Researcher: This site on bacterial NADH-quinone oxidoreductase subunit E mixes exposed aromatic rings with charged and polar side chains. A binder has to cover the greasy parts without stranding polar groups that would otherwise be in water. The starting point is a helical minibinder of 63 residues.

Target: MLKNQTILPQASEMSTDPRLSKRLERMSENSAKLLHQFVSPAGIDEIDHWIAKYPPDEKQSAVLRALMVVQEENGYLTPETMDAVADYLDMPPIAVYEVSTFYNMYEHKPIGRHLINVCTNISCKLRGSSEVVNHLQKRLDVKLGETTSDGKYTLRSVECLGACVNAPMMQVDKDYHENLTPEKIDQVLEQYQ

Starting binder: MTREEIIEKMDKAVNAFVYNKKISKEEFQSLFKELLKKAGGDKELRMFAKEHFEFGIWKIERQ

Structure prediction before any mutation:
């Protein structure tokens, strides 16, 4: 327990051993430094803004926003960045991994500059989403889950984009494009650099 | 209700249902029915609400 261990000694134990006091200080610095290694001061401020909305013992309520800040600044999530979020929010790493893999908005590998999500749920399929996927695969020369050779687009399908009233639809980054036709798809693809 | 306030309530509802287990499934469902009304035509908020609700149900049903 006193040497190089995971559980921090009590504050009173720090007062009796200078080497222990330094070890505890380094552990505290490593926790703060860990997330700071991946997130700018402005990103930390945003995460702290959301943490402050919740009781001190419910910091985990900020996990979705914290993960989004990390992804926005780093492009995608890694075990190291997710562990840093878990440490910052006092969450088990597995709980962070569960959230990050369940929600569609998180990426766990490098992706193209723009992410295309095509809605393929039952309602969207009845309105022609399969034809949208086929058109995109041919137009972009990729399969679902792949990124174009120029790094511009990653193509995915998802079962829900929120409201499928205007199917067939897709999302490019945060932009929604509805009532898609082959002609409209081509026009949409020209809007992004 | 502001966009931020709606998101805050979604997060609190998941925490109360999944992690603190302080509300029932019926209460969780009712909260998200109201939050969907508050989201109105905001497609991003509606998708977020659906994902929060599905996550909550998924977590509880795996226990």
């Amino acid at each position: 327990m006193l040497k190089n261990q995971t559980i921090l000694p009590q504050a009173s134990e720090m007062s009796t051993d200078p080497r222990l006091s330094k070890r505890l200080e380094r552990m505290s610095e490593n926790s703060a430094k860990l997330l700071h290694q991946f997130v700018s001061p402005a990103g930390i401020d945003e995460i702290d803004h959301w943490i402050a909305k919740y009781p001190p013992d419910e910091k985990q309520s900020a996990v979705l926003r914290a993960l989004m800040v990390v992804q926005e600044e780093n492009g995608y999530l890694t075990p190291e960045t997710m562990d840093a979020v878990a440490d910052y929010l006092d969450m088990p790493p597995i709980a962070v991994y569960e959230v990050s893999t369940f929600y569609n908005m998180y990426e766990h590998k490098p992706i193209g500059r723009h992410l295309i999500n095509v809605c393929t749920n039952i309602s969207c399929k009845l309105r022609g989403s399969s034809e949208v996927v086929n058109h995109l695969q041919k137009r972009l020369d990729v399969k679902l889950g792949e990124t174009t050779s120029d790094g511009k687009y990653t193509l995915r399908s998802v079962e829900c984009l929120g409201a499928c009233v205007n199917a067939p639809m897709m999302q490019v980054d945060k932009d929604y494009h509805e009532n898609l036709t082959p002609e409209k798809i081509d026009q949409v693809l020209e809007q992004y650099q | 209700m502001t966009r931020e306030e709606i998101i805050e309530k979604m997060d609190k509802a998941v925490n109360a249902f999944v992690y603190n287990k302080k509300i029932s499934k019926e209460e969780f469902q009712s909260l998200f029915k109201e939050l969907l009304k508050k989201a109105g035509g905001d497609k991003e908020l509606r998708m977020f609400a659906k994902e929060h609700f599905e996550f909550g149900i998924w977590k509880i049903e795996r226990q």

Modeller: All structures and changes in binding here are computed, and none is confirmed by measurement. The binder meets the target with its first and third helices. Each candidate is compared with the incumbent, the best design so far.

Researcher: What does E4M do in the first helix?

Modeller: It is strongly disfavored by the calculation. Binder E4 lies against target W50 and forms a salt bridge with target K53. Methionine could cover a ring but cannot pair with lysine, so the lost charge may be the cost. The candidate has no reliable placement, leaving methionine's contacts unknown.

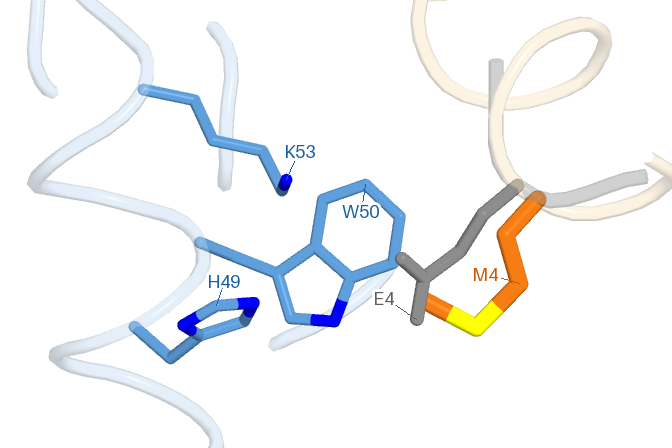
Binder mutation E4M near target W50 and K53, with the old side chain gray, the new one orange and target residues blue. Each close-up shows one of several predicted models, with close polar atoms joined by dashes; the text counts only contacts that most of the models share.

Researcher: And F55V, in the third helix?

Modeller: Predicted binding is greatly reduced. Binder F55 rests on a hydrophobic patch made of target V99, F102 and Y103, and with valine the model finds no convincing complex. Valine is also nonpolar, but it is probably too short to span the patch, and its branching suits a helix less well.

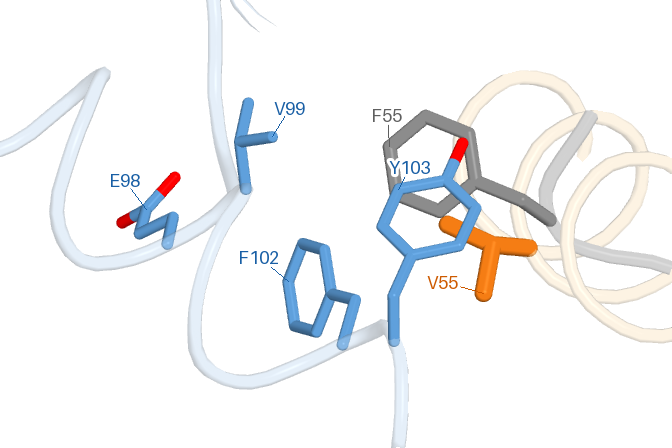
F55V beside target V99, F102 and Y103.

Researcher: What about reversing a charge with D11K?

Modeller: That candidate is far less likely to bind, by the model. Binder D11 hydrogen-bonds to target Y54 and sits against target S61. Lysine is longer and cannot accept a hydrogen bond, which may explain why no dependable binding mode emerges.

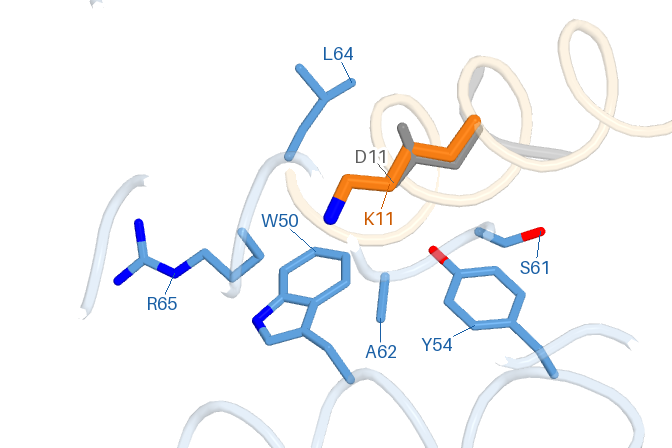
D11K, overlaid on the incumbent's pose, near target Y54 and S61.

Researcher: How does N15D+M47L fare?

Modeller: The pair is expected to reduce affinity sharply. Binder N15 hydrogen-bonds to target E58 and Q60, while binder M47 only grazes target C160, L161 and Y176. The candidate's position is unresolved. Aspartate would put a negative charge beside target E58, a plausible penalty, but the two mutations are not separated.

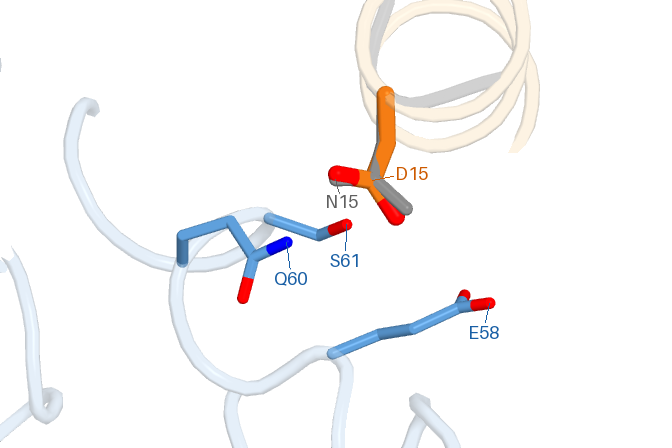
N15D, overlaid on the incumbent's pose, near target E58, Q60 and S61.

Researcher: What happens with K59L?

Modeller: The calculation disfavors it heavily. Binder K59 runs along target E98 and makes a salt bridge with it. Leucine would leave that carboxylate facing hydrocarbon, a likely reason the binder no longer settles convincingly on the target.

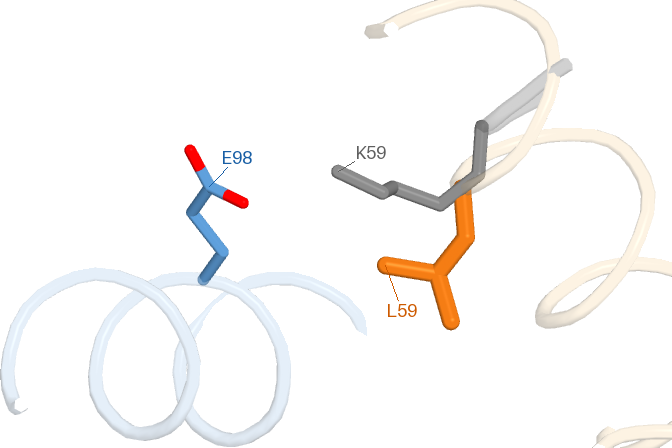
K59L beside target E98.

Researcher: And D11N+N20K?

Modeller: Predicted binding falls a long way. Binder D11 and N20 hydrogen-bond to target Y54 and E58, respectively. Asparagine keeps aspartate's shape without its charge, and lysine could in principle pair with E58, yet no trustworthy arrangement appears. Either mutation, or both, could be responsible.

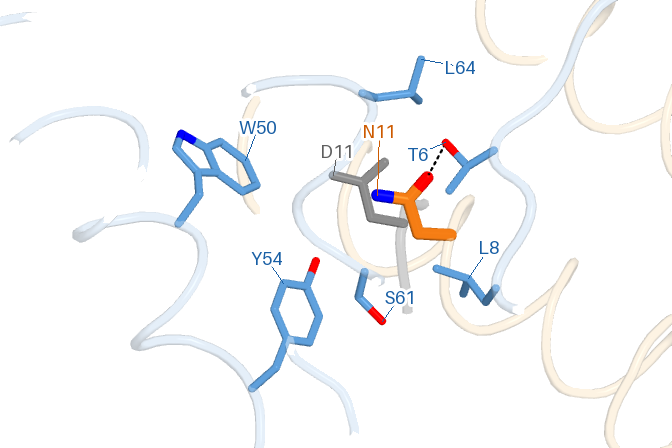
D11N near target W50, Y54, S61 and L64.

Researcher: What does the model make of E44Y+K50R?

Modeller: It finds the candidate much less likely to bind. Binder E44 just brushes target K174 and Y176, and binder K50 leans on target C160. Arginine preserves a positive charge, while tyrosine replaces an acid with a bulky ring. The resulting complex is too uncertain to interpret, and this pair alone cannot show which change matters.

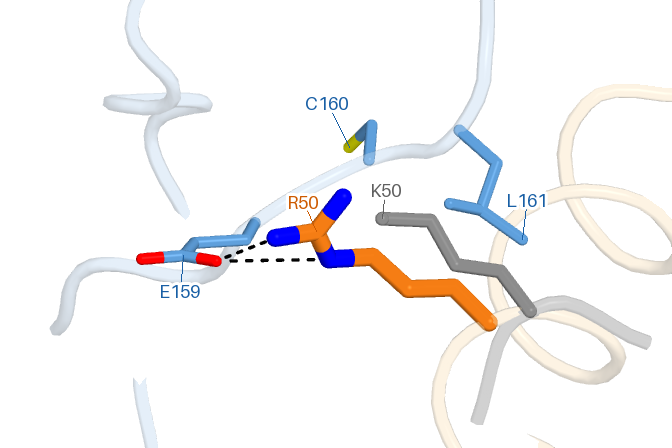
K50R near target E159, C160 and L161.

Researcher: How about R46N?

Modeller: Predicted binding is essentially unchanged. Binder R46 has only a glancing contact with target G162, and the shorter asparagine makes no steady contact with the target. The arginine seems to contribute little. With no clear gain, the incumbent stays.

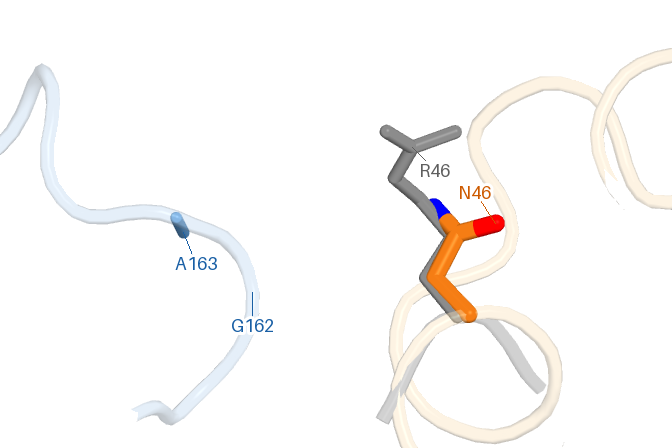
R46N near target G162 and A163.

Researcher: What comes of D11M+N20Y?

Modeller: It is expected to weaken affinity considerably. The binder adopts a different pose, without the original hydrogen bonds to target Y54 and E58. Binder M11 now lies on target F102 and Y103, and binder Y20 skims target N104, V158 and C160. Removing polar groups that help orient the helix may let it drift to another greasy surface, though neither mutation is isolated.

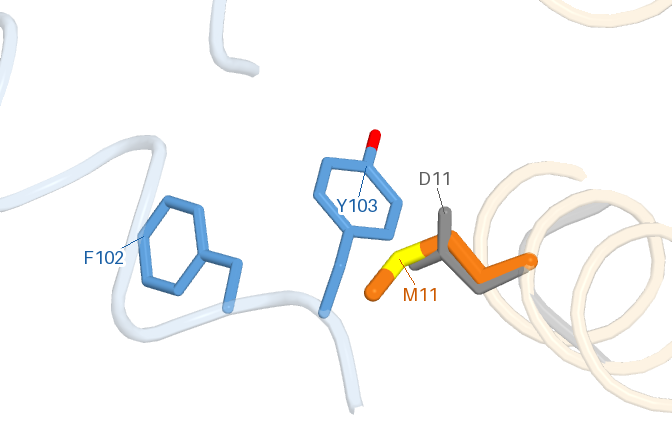
D11M near target F102 and Y103, with the old binder overlaid on the new pose.

Researcher: And E54Q+F55R?

Modeller: This is strongly disfavored by the calculation, with no credible docking. Binder E54 touches target F102, next to binder F55 on the hydrophobic patch. Glutamine is a modest change in shape, whereas arginine brings a charge to that nonpolar surface. Together with F55V, this suggests the patch needs a large hydrophobic partner, although E54Q may also contribute.

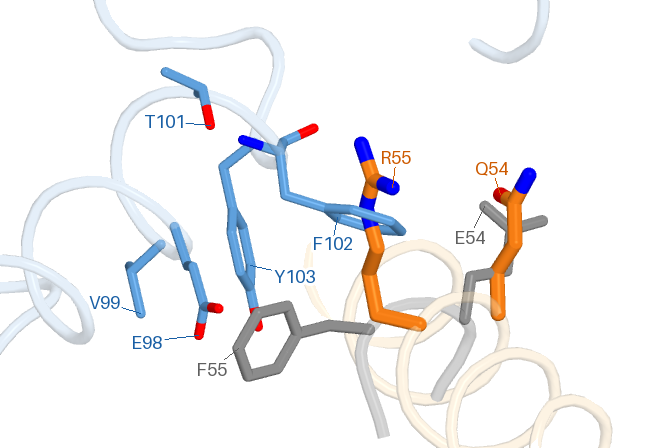
E54Q+F55R, overlaid on the incumbent's pose, near target V99, F102 and Y103.

Researcher: What does E44Y do by itself?

Modeller: Predicted binding is again greatly reduced, and the binder's placement is uncertain. This mutation is therefore enough for a large loss without K50R, whose own effect remains unknown. The faint contacts of binder E44 with target K174 and Y176 do not explain a change this big.

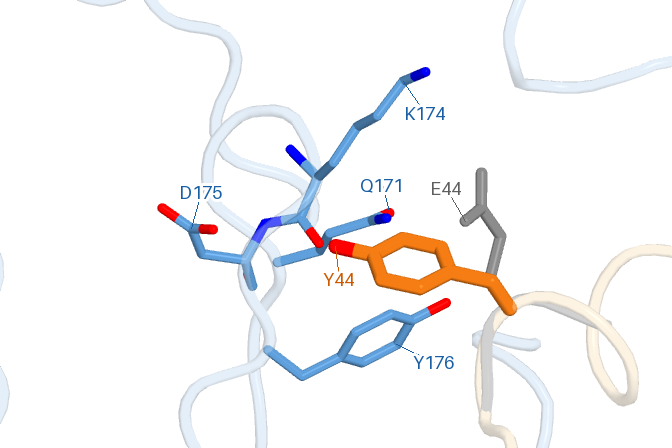
E44Y, overlaid on the incumbent's pose, near target K174, D175 and Y176.

Researcher: What about D11P?

Modeller: By the model, binding becomes far less likely, and no well-defined complex forms. Proline cannot make the side-chain hydrogen bond to target Y54, and it tends to disrupt a helix. Every candidate replacing binder D11 so far does poorly, two of them as single mutations, which suggests that a short carboxylate suits this spot.

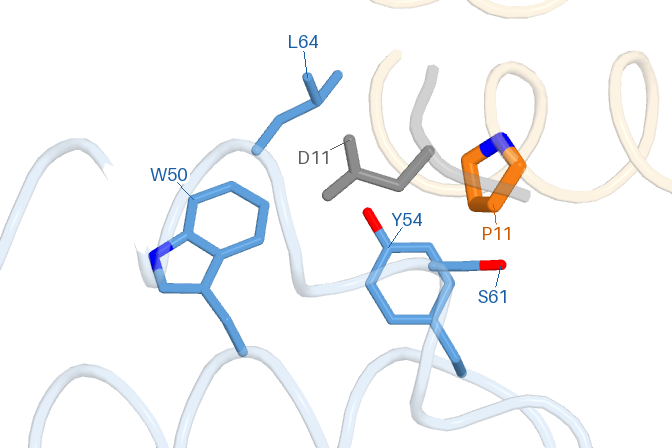
D11P near target W50, Y54, S61 and L64.

Researcher: How does E8K+H52F compare?

Modeller: A large drop in affinity is expected. Binder E8 lies against target K53 and Y54, and binder H52 against target L64 and Y103. Lysine might repel K53, while phenylalanine enlarges the histidine ring and removes its polar nitrogens. With both changed and no reliable structure, the cause stays open.

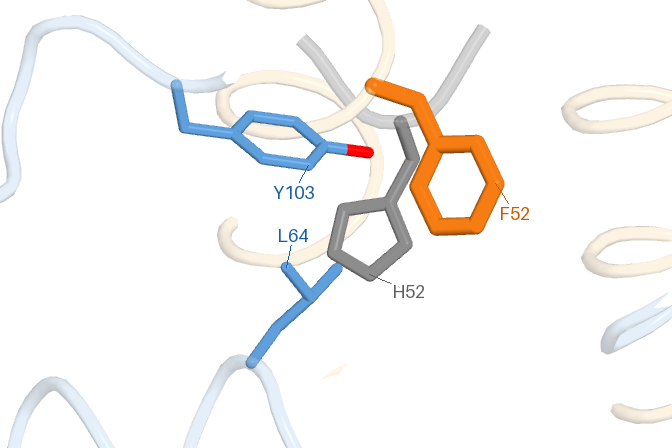
H52F beside target L64 and Y103.

Researcher: And E8I?

Modeller: It is favored by the calculation and becomes the incumbent. Binder I8 keeps glutamate's contacts with target K53 and Y54 and also reaches target W50. The glutamate had no salt bridge to give up, and isoleucine probably makes a better match for the rings and the hydrocarbon stem of the lysine. Elsewhere, binder F48 gains contact with target L64, while binder N20 loses its hydrogen bond to target E58.

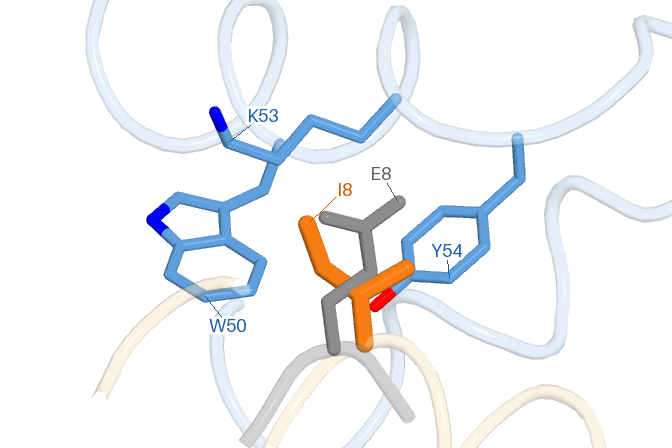
E8I beside target W50, K53 and Y54.

Researcher: With I8 in place, what does K12R+Y19W do?

Modeller: Predicted binding is improved, and both mutations are kept. Binder K12 rested on target Y54; arginine retains that contact, extends to target P55 and forms a salt bridge with target E58. In the incumbent, binder Y19 only grazed target V99, whereas tryptophan nestles against target Q60, V63, M91 and V99. Meanwhile binder N15 gives up its hydrogen bonds to target E58 and Q60. The new charge pair and the broader ring could each help, but their shares cannot be separated.

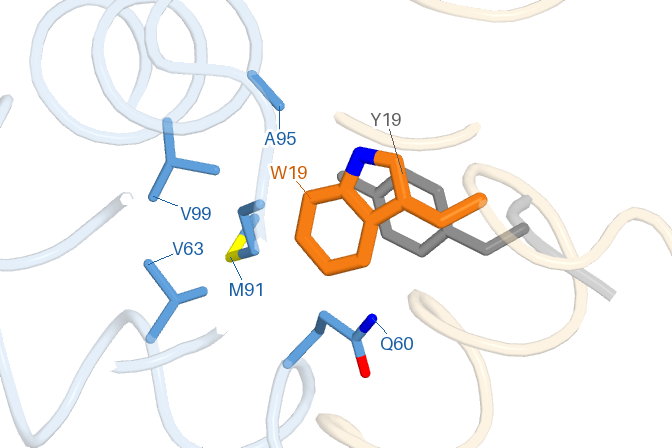
Y19W among target Q60, V63, M91, A95 and V99.

Researcher: Which design is best overall?

Modeller: The one carrying E8I+K12R+Y19W. By the model it is far more likely to bind than the start, and its interface is predicted with confidence.

Final binder: MTREEIIIKMDRAVNAFVWNKKISKEEFQSLFKELLKKAGGDKELRMFAKEHFEFGIWKIERQ

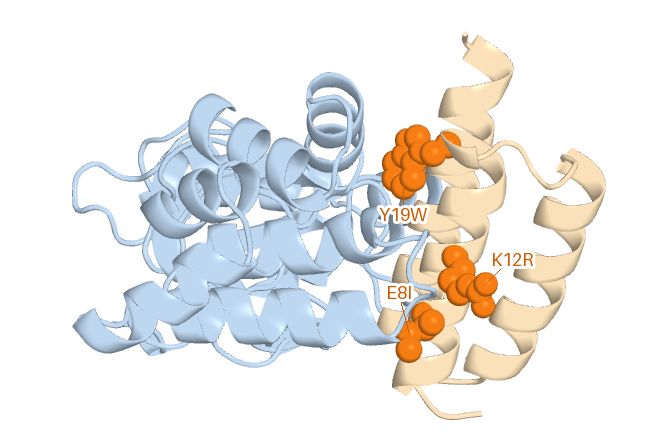
The final complex, with the target pale blue, the binder pale orange and side chains that differ from the start as orange spheres.

Researcher: So what does this target want from a binder?

Modeller: The predictions favor hydrophobic coverage bordered by well-placed polar partners. On the first helix, that means a nonpolar side chain at binder position 8 against target K53 and Y54. It also means, as a pair, arginine at 12 for target E58 and tryptophan at 19 for the surface around target V63, M91 and V99. On the third helix, they favor keeping the large ring of binder F55 on target V99, F102 and Y103. Binder F48, E51 and W58 also line that face, though no candidate tests them.

The polar partners to preserve are an acid at binder position 4 for target K53, aspartate at 11 for target Y54, and a positive charge at 59 for target E98. The calculations argue against trading those salt bridges for hydrocarbon, shrinking F55, or putting lysine or proline at 11. Even the lightly engaged edge needs care: asparagine at binder position 46 is predicted to be tolerated, but tyrosine at 44 is not.